The target is region 4 of Sigma-70 from Mycoplasmatota.

Target sequence: MNKDIKDIENREHLLELFDKFNSFLTQTQKQAFQLYFIEDLSYSEVANITATTRSGAYDSVNKAIKKLLDIEAKMQ

Starting antibody Fv, with heavy chain (HC) and light chain (LC) each numbered sequentially: VH: QVQLVQSGAEVKKPGASVKVSCKASGYTFTYTKMHWVRQAPGQGLEWMGRINLRYNTIKYAPRLQDRVTMTRDTSTSTVYMELSSLRSEDTAVYYCARERNSGHQYFDYWGQGTTVTVSS VL: DVVMTQSPLSLPVTLGQPASISCKSSQSLEDDYEPTRFNWFQQRPGQSPRRLIYEVSKRASGVPDRFSGSGSGTDFTLKISRVEAEDVGVYYCMQAKYTPHTFGQGTRLEIK

Co-folded model of the target and the binder:
Amino acid sequence: MNKDIKDIENREHLLELFDKFNSFLTQTQKQAFQLYFIEDLSYSEVANITATTRSGAYDSVNKAIKKLLDIEAKMQ
Amino acid sequence: QVQLVQSGAEVKKPGASVKVSCKASGYTFTYTKMHWVRQAPGQGLEWMGRINLRYNTIKYAPRLQDRVTMTRDTSTSTVYMELSSLRSEDTAVYYCARERNSGHQYFDYWGQGTTVTVSS
Amino acid sequence: DVVMTQSPLSLPVTLGQPASISCKSSQSLEDDYEPTRFNWFQQRPGQSPRRLIYEVSKRASGVPDRFSGSGSGTDFTLKISRVEAEDVGVYYCMQAKYTPHTFGQGTRLEIK
């Protein structure tokens, strides 16, 4: 019932990674990440703005997340 | 503990502007978004817009976008909302409300409210 | 804009009895890829709103377990299993899937 503390910490951490490493993302991945996490849009709204499907928007956001986490892992 | 402390009540004439402040404490200011929500006397809640405090990006409610301006001062952890060309129907309590980017956590903390009265 | 319609708008309840509030959205709030961005707020007399429920059914920190939320699609419900005197106030639903975010008109809960 309580908030998921890991989710809170993960999202703040993802923003830190994005600030440092967004240059390694494709433009599509960068845009999807910005619209979803920074502009707080739904996947439906992201899809609408980017002229893609909801599944495409979801895929781009998750690819951006994975790329940022992969970069972080390499820096350790 | 999270606190959102707003500036005091304002009385304004039609056509004037009002600027309400919301000072945040107890958390990392730039890792959140701040929303503004107003409530006319005896009425429900109306979302006015939000500012992303890390990136200084803003989304206004379309109905108000020509009259509302939101700004921030990261050095004082303070958000401002300015509403111009005031009308009597802008009489309301104005709230700041925090958003955390975790699990769709909207408005988990609210300021105490600022009463703005617009009268001749 | 997504219109959120609450019913009833006025809800007199006897202490200790259950209460139920309905909220209907003009569009589906469902998304296959994320939890539904639907919330309930409580506003006690003279106070700021406080969050009760997020993601349809998750209670916010410090909210008693007599409060529960449910629903999907366009139809959502807030239930209070046994109303207490401190529950007096106005209850608002809100959707955050679409911009602008929109609230229901509010349901005034009173003890009769």
């Amino acid at each position: 019932m309580n908030k998921d503390i890991k989710d809170i910490e993960n999202r703040e951490h993802l923003l830190e990674l994005f600030d440092k490493f967004n240059s390694f993302l494709t433009q599509t991945q960068k845009q999807a990440f910005q619209l979803y996490f920074i502009e707080d849009l739904s996947y439906s709204e992201v899809a609408n703005i980017t002229a893609t499907t909801r599944s495409g928007a979801y895929d781009s956001v998750n690819k951006a997340i994975k790329k940022l986490l992969d970069i972080e892992a390499k820096m350790q | 503990q999270v606190q959102l402390v707003q500036s005091g009540a304002e009385v304004k004439k039609p056509g004037a502007s009002v600027k309400v402040s919301c000072k945040a404490s107890g958390y990392t200011f730039t890792y959140t978004k701040m929303h503004w929500v107003r409530q006319a006397p005896g009425q429900g809640l109306e979302w006015m817009g939000r500012i992303n405090l890390r990136y200084n990006t803003i989304k206004y409610a379309p109905r108000l976008q020509d009259r509302v301006t939101m700004t921030r001062d990261t050095s004082t952890s303070t958000v401002y909302m300015e509403l111009s060309s005031l009308r009597s129907e802008d009489t309301a309590v104005y709230y700041c409300a925090r958003e955390r980017n975790s699990g769709h956590q909207y408005f988990d903390y609210w300021g105490q409210g600022t009463t703005v009265t617009v009268s001749s | 804009d997504v219109v959120m319609t609450q019913s009833p708008l006025s809800l007199p309840v006897t202490l200790g009895q259950p209460a139920s509030i309905s909220c209907k959205s003009s569009q589906s709030l469902e998304d296959d890829y994320e939890p539904t961005r639907f919330n309930w707020f409580q506003q006690r007399p003279g106070q700021s709103p406080r969050r009760l429920i997020y993601e349809v059914s998750k209670r916010a920190s410090g909210v008693p377990d007599r409060f529960s939320g449910s629903g999907s699609g366009t139809d959502f419900t807030l239930k209070i299993s046994r109303v207490e005197a401190e529950d007096v106030g106005v209850y608002y639903c809100m959707q955050a899937k679409y911009t602008p975010h929109t609230f229901g008109q509010g349901t005034r809960l009173e003890i009769k």

Every structure and effect on binding described here is computed, not measured.

## Candidate 1: HC R54H, HC Y55F, LC Y98H

Together, HC R54H, HC Y55F and LC Y98H are predicted to weaken binding, so the starting design remains the template. In its CDR-H2, HC R54 forms a salt bridge with target D19 and HC Y55 hydrogen-bonds to the same carboxylate, while LC Y98 rests against target E45. Histidine is mostly uncharged and phenylalanine has no hydroxyl, so both D19 interactions may suffer. However, the candidate cannot be placed reliably, and no single mutation can be blamed.

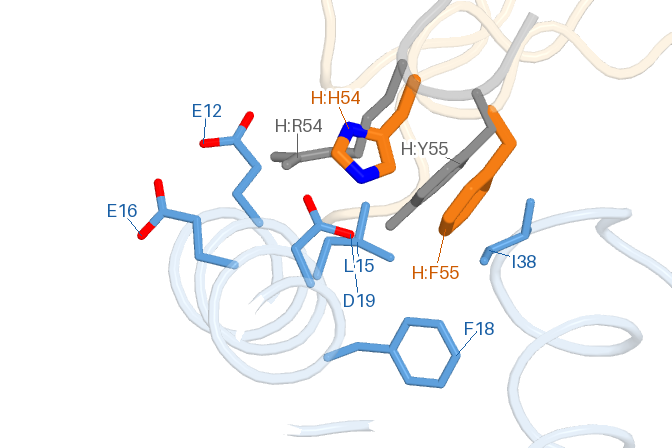
HC Y55F and R54H, overlaid on the template's pose near target L15, D19 and I38, with old side chains gray, new ones orange and target residues blue. In every panel, a dashed line is a polar contact in that particular model; only those that persist from model to model count as bonds in the text.

## Candidate 2: LC Y33M

LC Y33M ranks lower than the template and is dropped. The CDR-L1 tyrosine lies against target Y43, R54, S55 and Y58. A flexible methionine may cover this partly aromatic patch less well than a flat ring, though its modelled position is too uncertain to confirm that.

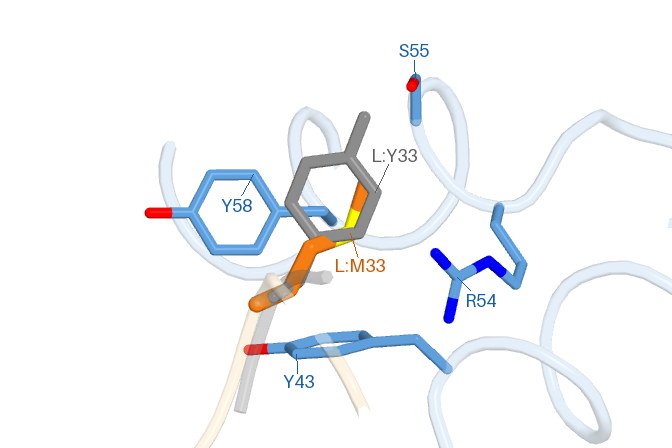
LC Y33M with target Y43, R54, S55 and Y58.

## Candidate 3: LC R59Y

Predicted binding is essentially unchanged by LC R59Y, and the template stays. Neither side chain at this CDR-L2 position makes lasting contact with the target, which probably explains why losing a charge matters so little.

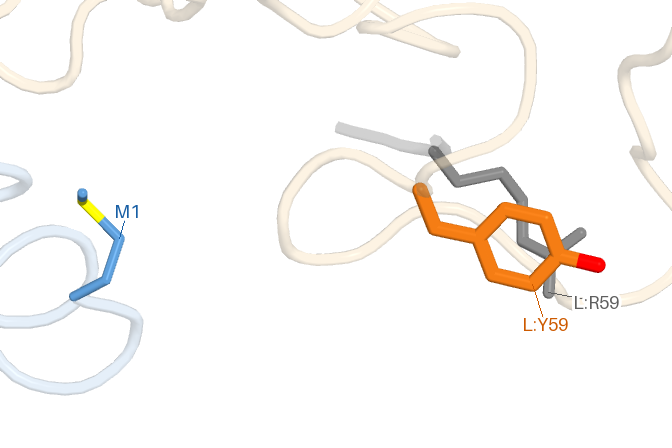
LC R59Y with target M1.

## Candidate 4: HC E99Q

HC E99Q is predicted to strengthen binding and enters the template. The CDR-H3 glutamate puts a negative charge close to target D40. Glutamine, similar in size but neutral, hydrogen-bonds to D40 instead. Turning repulsion into attraction appears to outweigh the loss of a salt bridge between LC D32 and target R54.

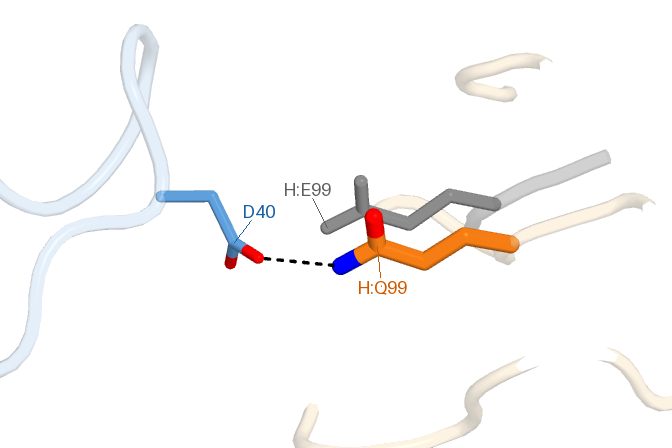
HC E99Q with target D40.

## Candidate 5: HC R54S, LC Y33R, LC Y54I

With HC R54S, LC Y33R and LC Y54I, the candidate is predicted to bind far more weakly and is set aside. Serine at HC 54 gives up salt bridges to target E12 and D19 and packing against L15. LC R33 still reaches target Y43, S55 and Y58, but brings a positive charge near target R54. Framework position LC 54 has no stable contact before or after. The first two mutations are the likelier causes, although neither is tested alone.

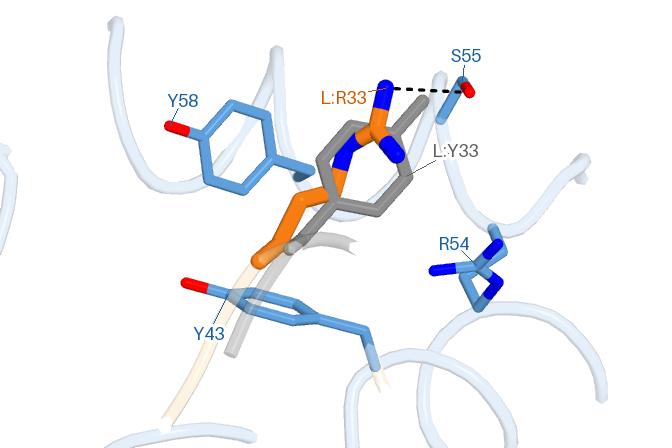
LC Y33R with target Y43, R54, S55 and Y58.

## Candidate 6: LC Y98E

LC Y98E is predicted to weaken binding, so the tyrosine stays. Both side chains at this CDR-L3 position lie against target E45, but glutamate sets one carboxylate beside another. Repulsion is the likely cost, perhaps along with the loss of the ring's broad surface.

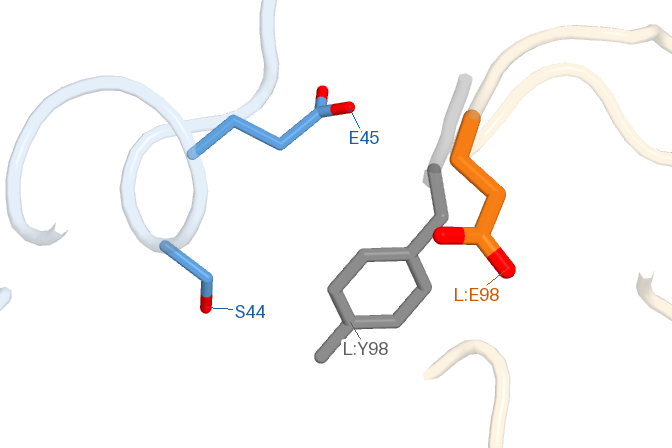
LC Y98E with target S44 and E45.

## Candidate 7: HC H104M

HC H104M ranks about level with the template and is not kept. The CDR-H3 histidine only grazes target Y36, and methionine brushes R11 and Y36 just as lightly. A salt bridge from HC R50 to target E39 disappears without evident cost.

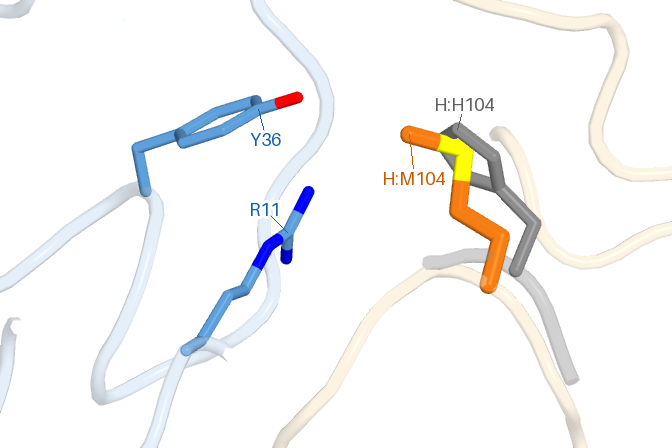
HC H104M with target R11 and Y36.

## Candidate 8: LC D31L

LC D31L leaves predicted binding much the same, and the template stands. The CDR-L1 aspartate touches target Y43 and pairs with target R54, whereas leucine merely skims S42. Across the interface, HC K33 and R50 gain salt bridges to target D40 while bonds to I38 and E39 are lost. These shifts may offset one another.

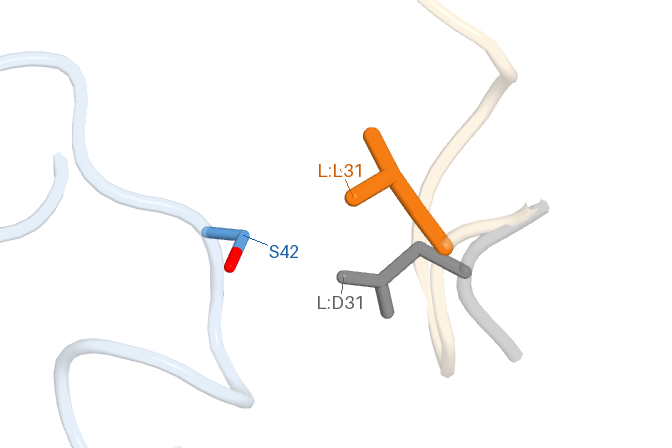
LC D31L with target S42, the template overlaid on the candidate's pose.

## Candidate 9: HC K33F

The candidate carrying HC K33F is predicted to bind far more tightly and becomes the template. In the preceding template, this CDR-H1 lysine lies against target D40 without a salt bridge. Phenylalanine keeps that contact and adds packing against target I38. The gain plausibly comes from covering a hydrophobic side chain and no longer burying a poorly paired charge. Elsewhere, LC Y98 gains contact with target S44, and HC R50 loses its salt bridge to target E39.

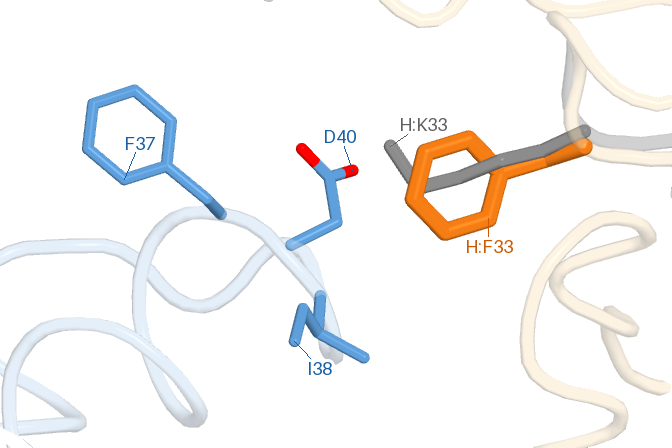
HC K33F with target F37, I38 and D40.

## Candidate 10: HC Y106N

HC Y106N makes little difference to the ranking and is not adopted. The CDR-H3 tyrosine hydrogen-bonds to target D40, while the shorter asparagine makes no lasting contact. The salt bridge from LC D31 to target R54 also goes. D40 has other partners, which may make this hydrogen bond dispensable.

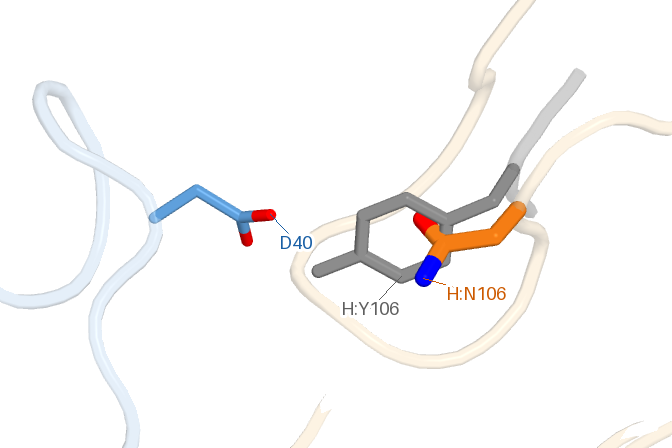
HC Y106N with target D40.

## Candidate 11: HC R50T

Predicted binding holds steady with HC R50T, so the template keeps arginine. Threonine loses the hydrogen bond to the backbone of target E39, and LC Y98 comes away from target S44 and E45. HC K59 may compensate through new hydrogen bonds to the backbone of target E39 and D40.

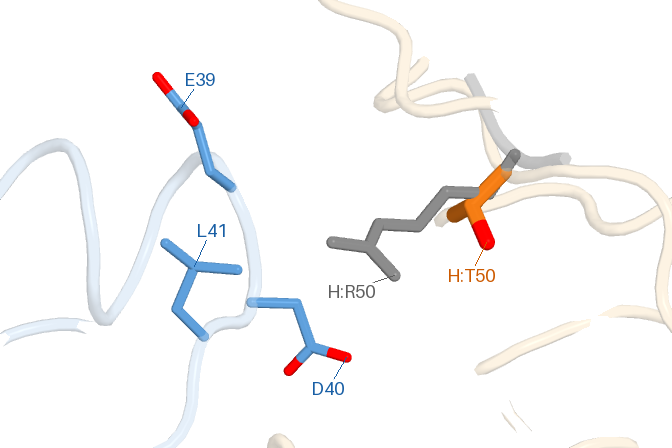
HC R50T with target E39, D40 and L41.

## Candidate 12: LC D31V

LC D31V ranks far lower and is discarded. Valine loses the aspartate's contacts with target Y43 and R54, and HC Y55 stops packing against target L15 and D19. The missing salt bridge is not a sufficient explanation, because leucine also removes it without penalty. Valine's branching next to the backbone may disturb the loop, or the template, now carrying HC F33, may adapt differently. The contacts do not settle this.

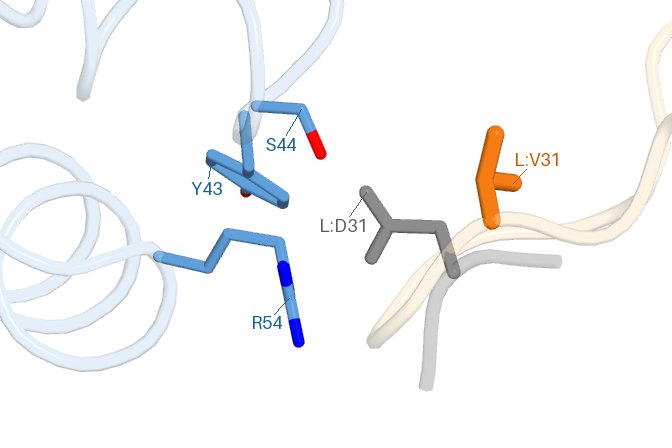
LC D31V with target Y43, S44 and R54.

## Candidate 13: HC G103N

With HC G103N, the candidate ranks alongside the template and does not replace it. The CDR-H3 glycine makes only glancing contact with target R11 and D40, while asparagine hydrogen-bonds to target Y36. That bond may only repay the cost of stripping water from the amide.

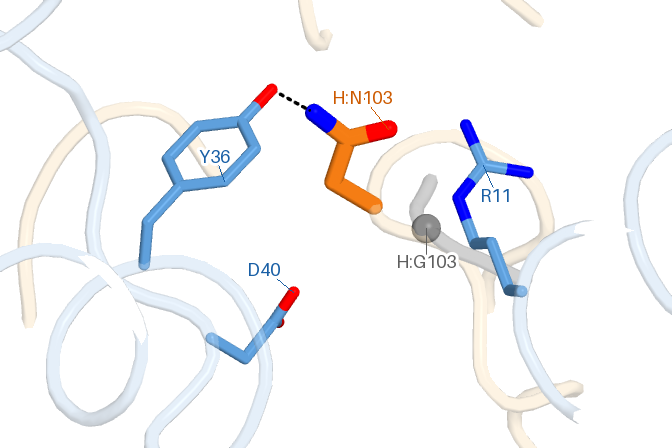
HC G103N with target R11, Y36 and D40.

## Candidate 14: HC R54K, HC T57Y, HC H104V

The combination of HC R54K, T57Y and H104V is predicted to strengthen binding, and all three join the template. HC K54 retains the packing against target L15 and the salt bridge to D19, and also pairs with E16. HC Y57 covers target I38 and E39, where threonine scarcely reaches I38. HC V104 trades a faint contact with target Y36 for packing against R11.

Meanwhile, HC R50 gains a salt bridge to target D40, and LC R37 loses hydrogen bonds to the target backbone. Added packing with the positive charge preserved is a reasonable explanation, but the credit cannot be divided among the mutations.

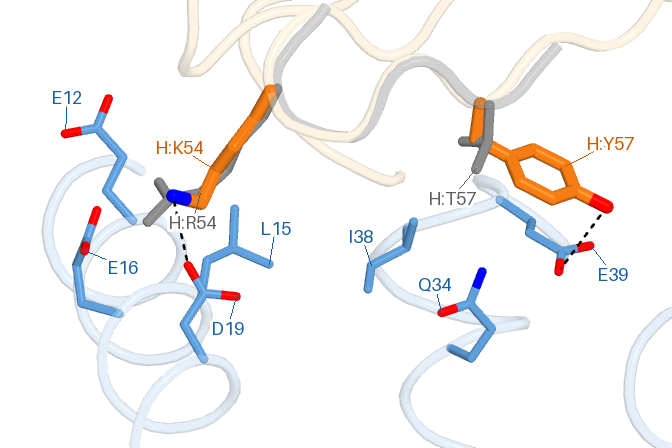
HC R54K and T57Y with target residues including L15, E16, D19, I38 and E39.

## Candidate 15: HC S102T

HC S102T has no appreciable effect on predicted binding and is left out. Both residues hydrogen-bond to target R11 through their backbone and lie against target F37. Threonine exchanges serine's side-chain bond to R11 for one to the F37 backbone and adds contact with target Y36. HC R50 and Y106 lose interactions with target D40, so gains and losses seem to cancel.

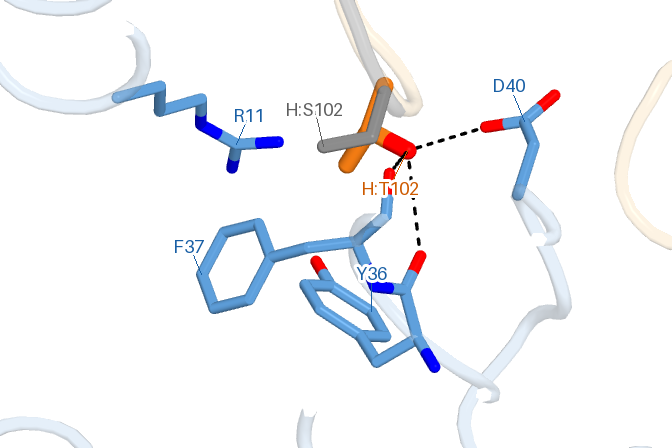
HC S102T with target R11, Y36, F37 and D40.

## The resulting design

Candidate 14 is the best design overall. It carries HC K33F, R54K, T57Y, E99Q and H104V with an unchanged LC, and is predicted to bind far more tightly than the start, with a confidently modelled interface.

Final sequence: VH: QVQLVQSGAEVKKPGASVKVSCKASGYTFTYTFMHWVRQAPGQGLEWMGRINLKYNYIKYAPRLQDRVTMTRDTSTSTVYMELSSLRSEDTAVYYCARQRNSGVQYFDYWGQGTTVTVSS VL: DVVMTQSPLSLPVTLGQPASISCKSSQSLEDDYEPTRFNWFQQRPGQSPRRLIYEVSKRASGVPDRFSGSGSGTDFTLKISRVEAEDVGVYYCMQAKYTPHTFGQGTRLEIK

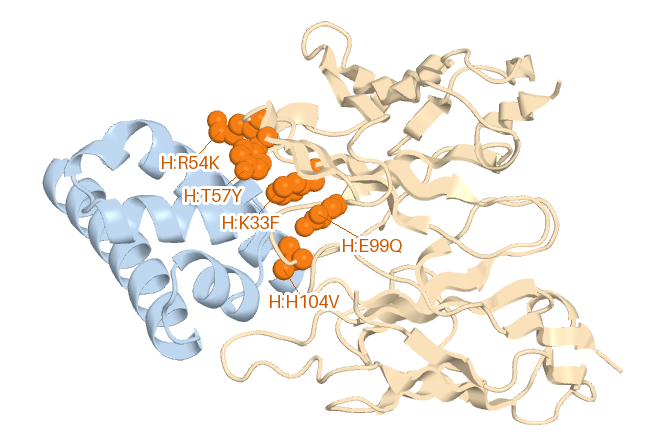
The final complex, with the target pale blue, the binder pale orange and side chains that differ from the start as orange spheres.

## What the predictions favor

The clearest preferences lie around target I38 and D40: an aromatic ring at HC 33 and a neutral hydrogen-bond donor at HC 99, each supported by a single mutation. Tyrosine at HC 57 and valine at HC 104 add packing, but are supported only as a group with HC K54.

Facing target L15, E16 and D19, the predictions favor a long, positive side chain at HC 54 beside tyrosine at HC 55, again on evidence from combined mutations. On the LC, they favor tyrosine at 33 against the patch around target Y43 and Y58, and tyrosine at 98 against target E45. Aspartate is a sound choice at LC 31, though leucine is tolerated in an earlier template. Individual polar contacts at HC 50, 102, 103 and 106 appear to offer little leverage.

The predictions argue against valine at LC 31, methionine at LC 33 and like charges across the interface: an acid beside target D40 or E45, and probably a base beside target R54.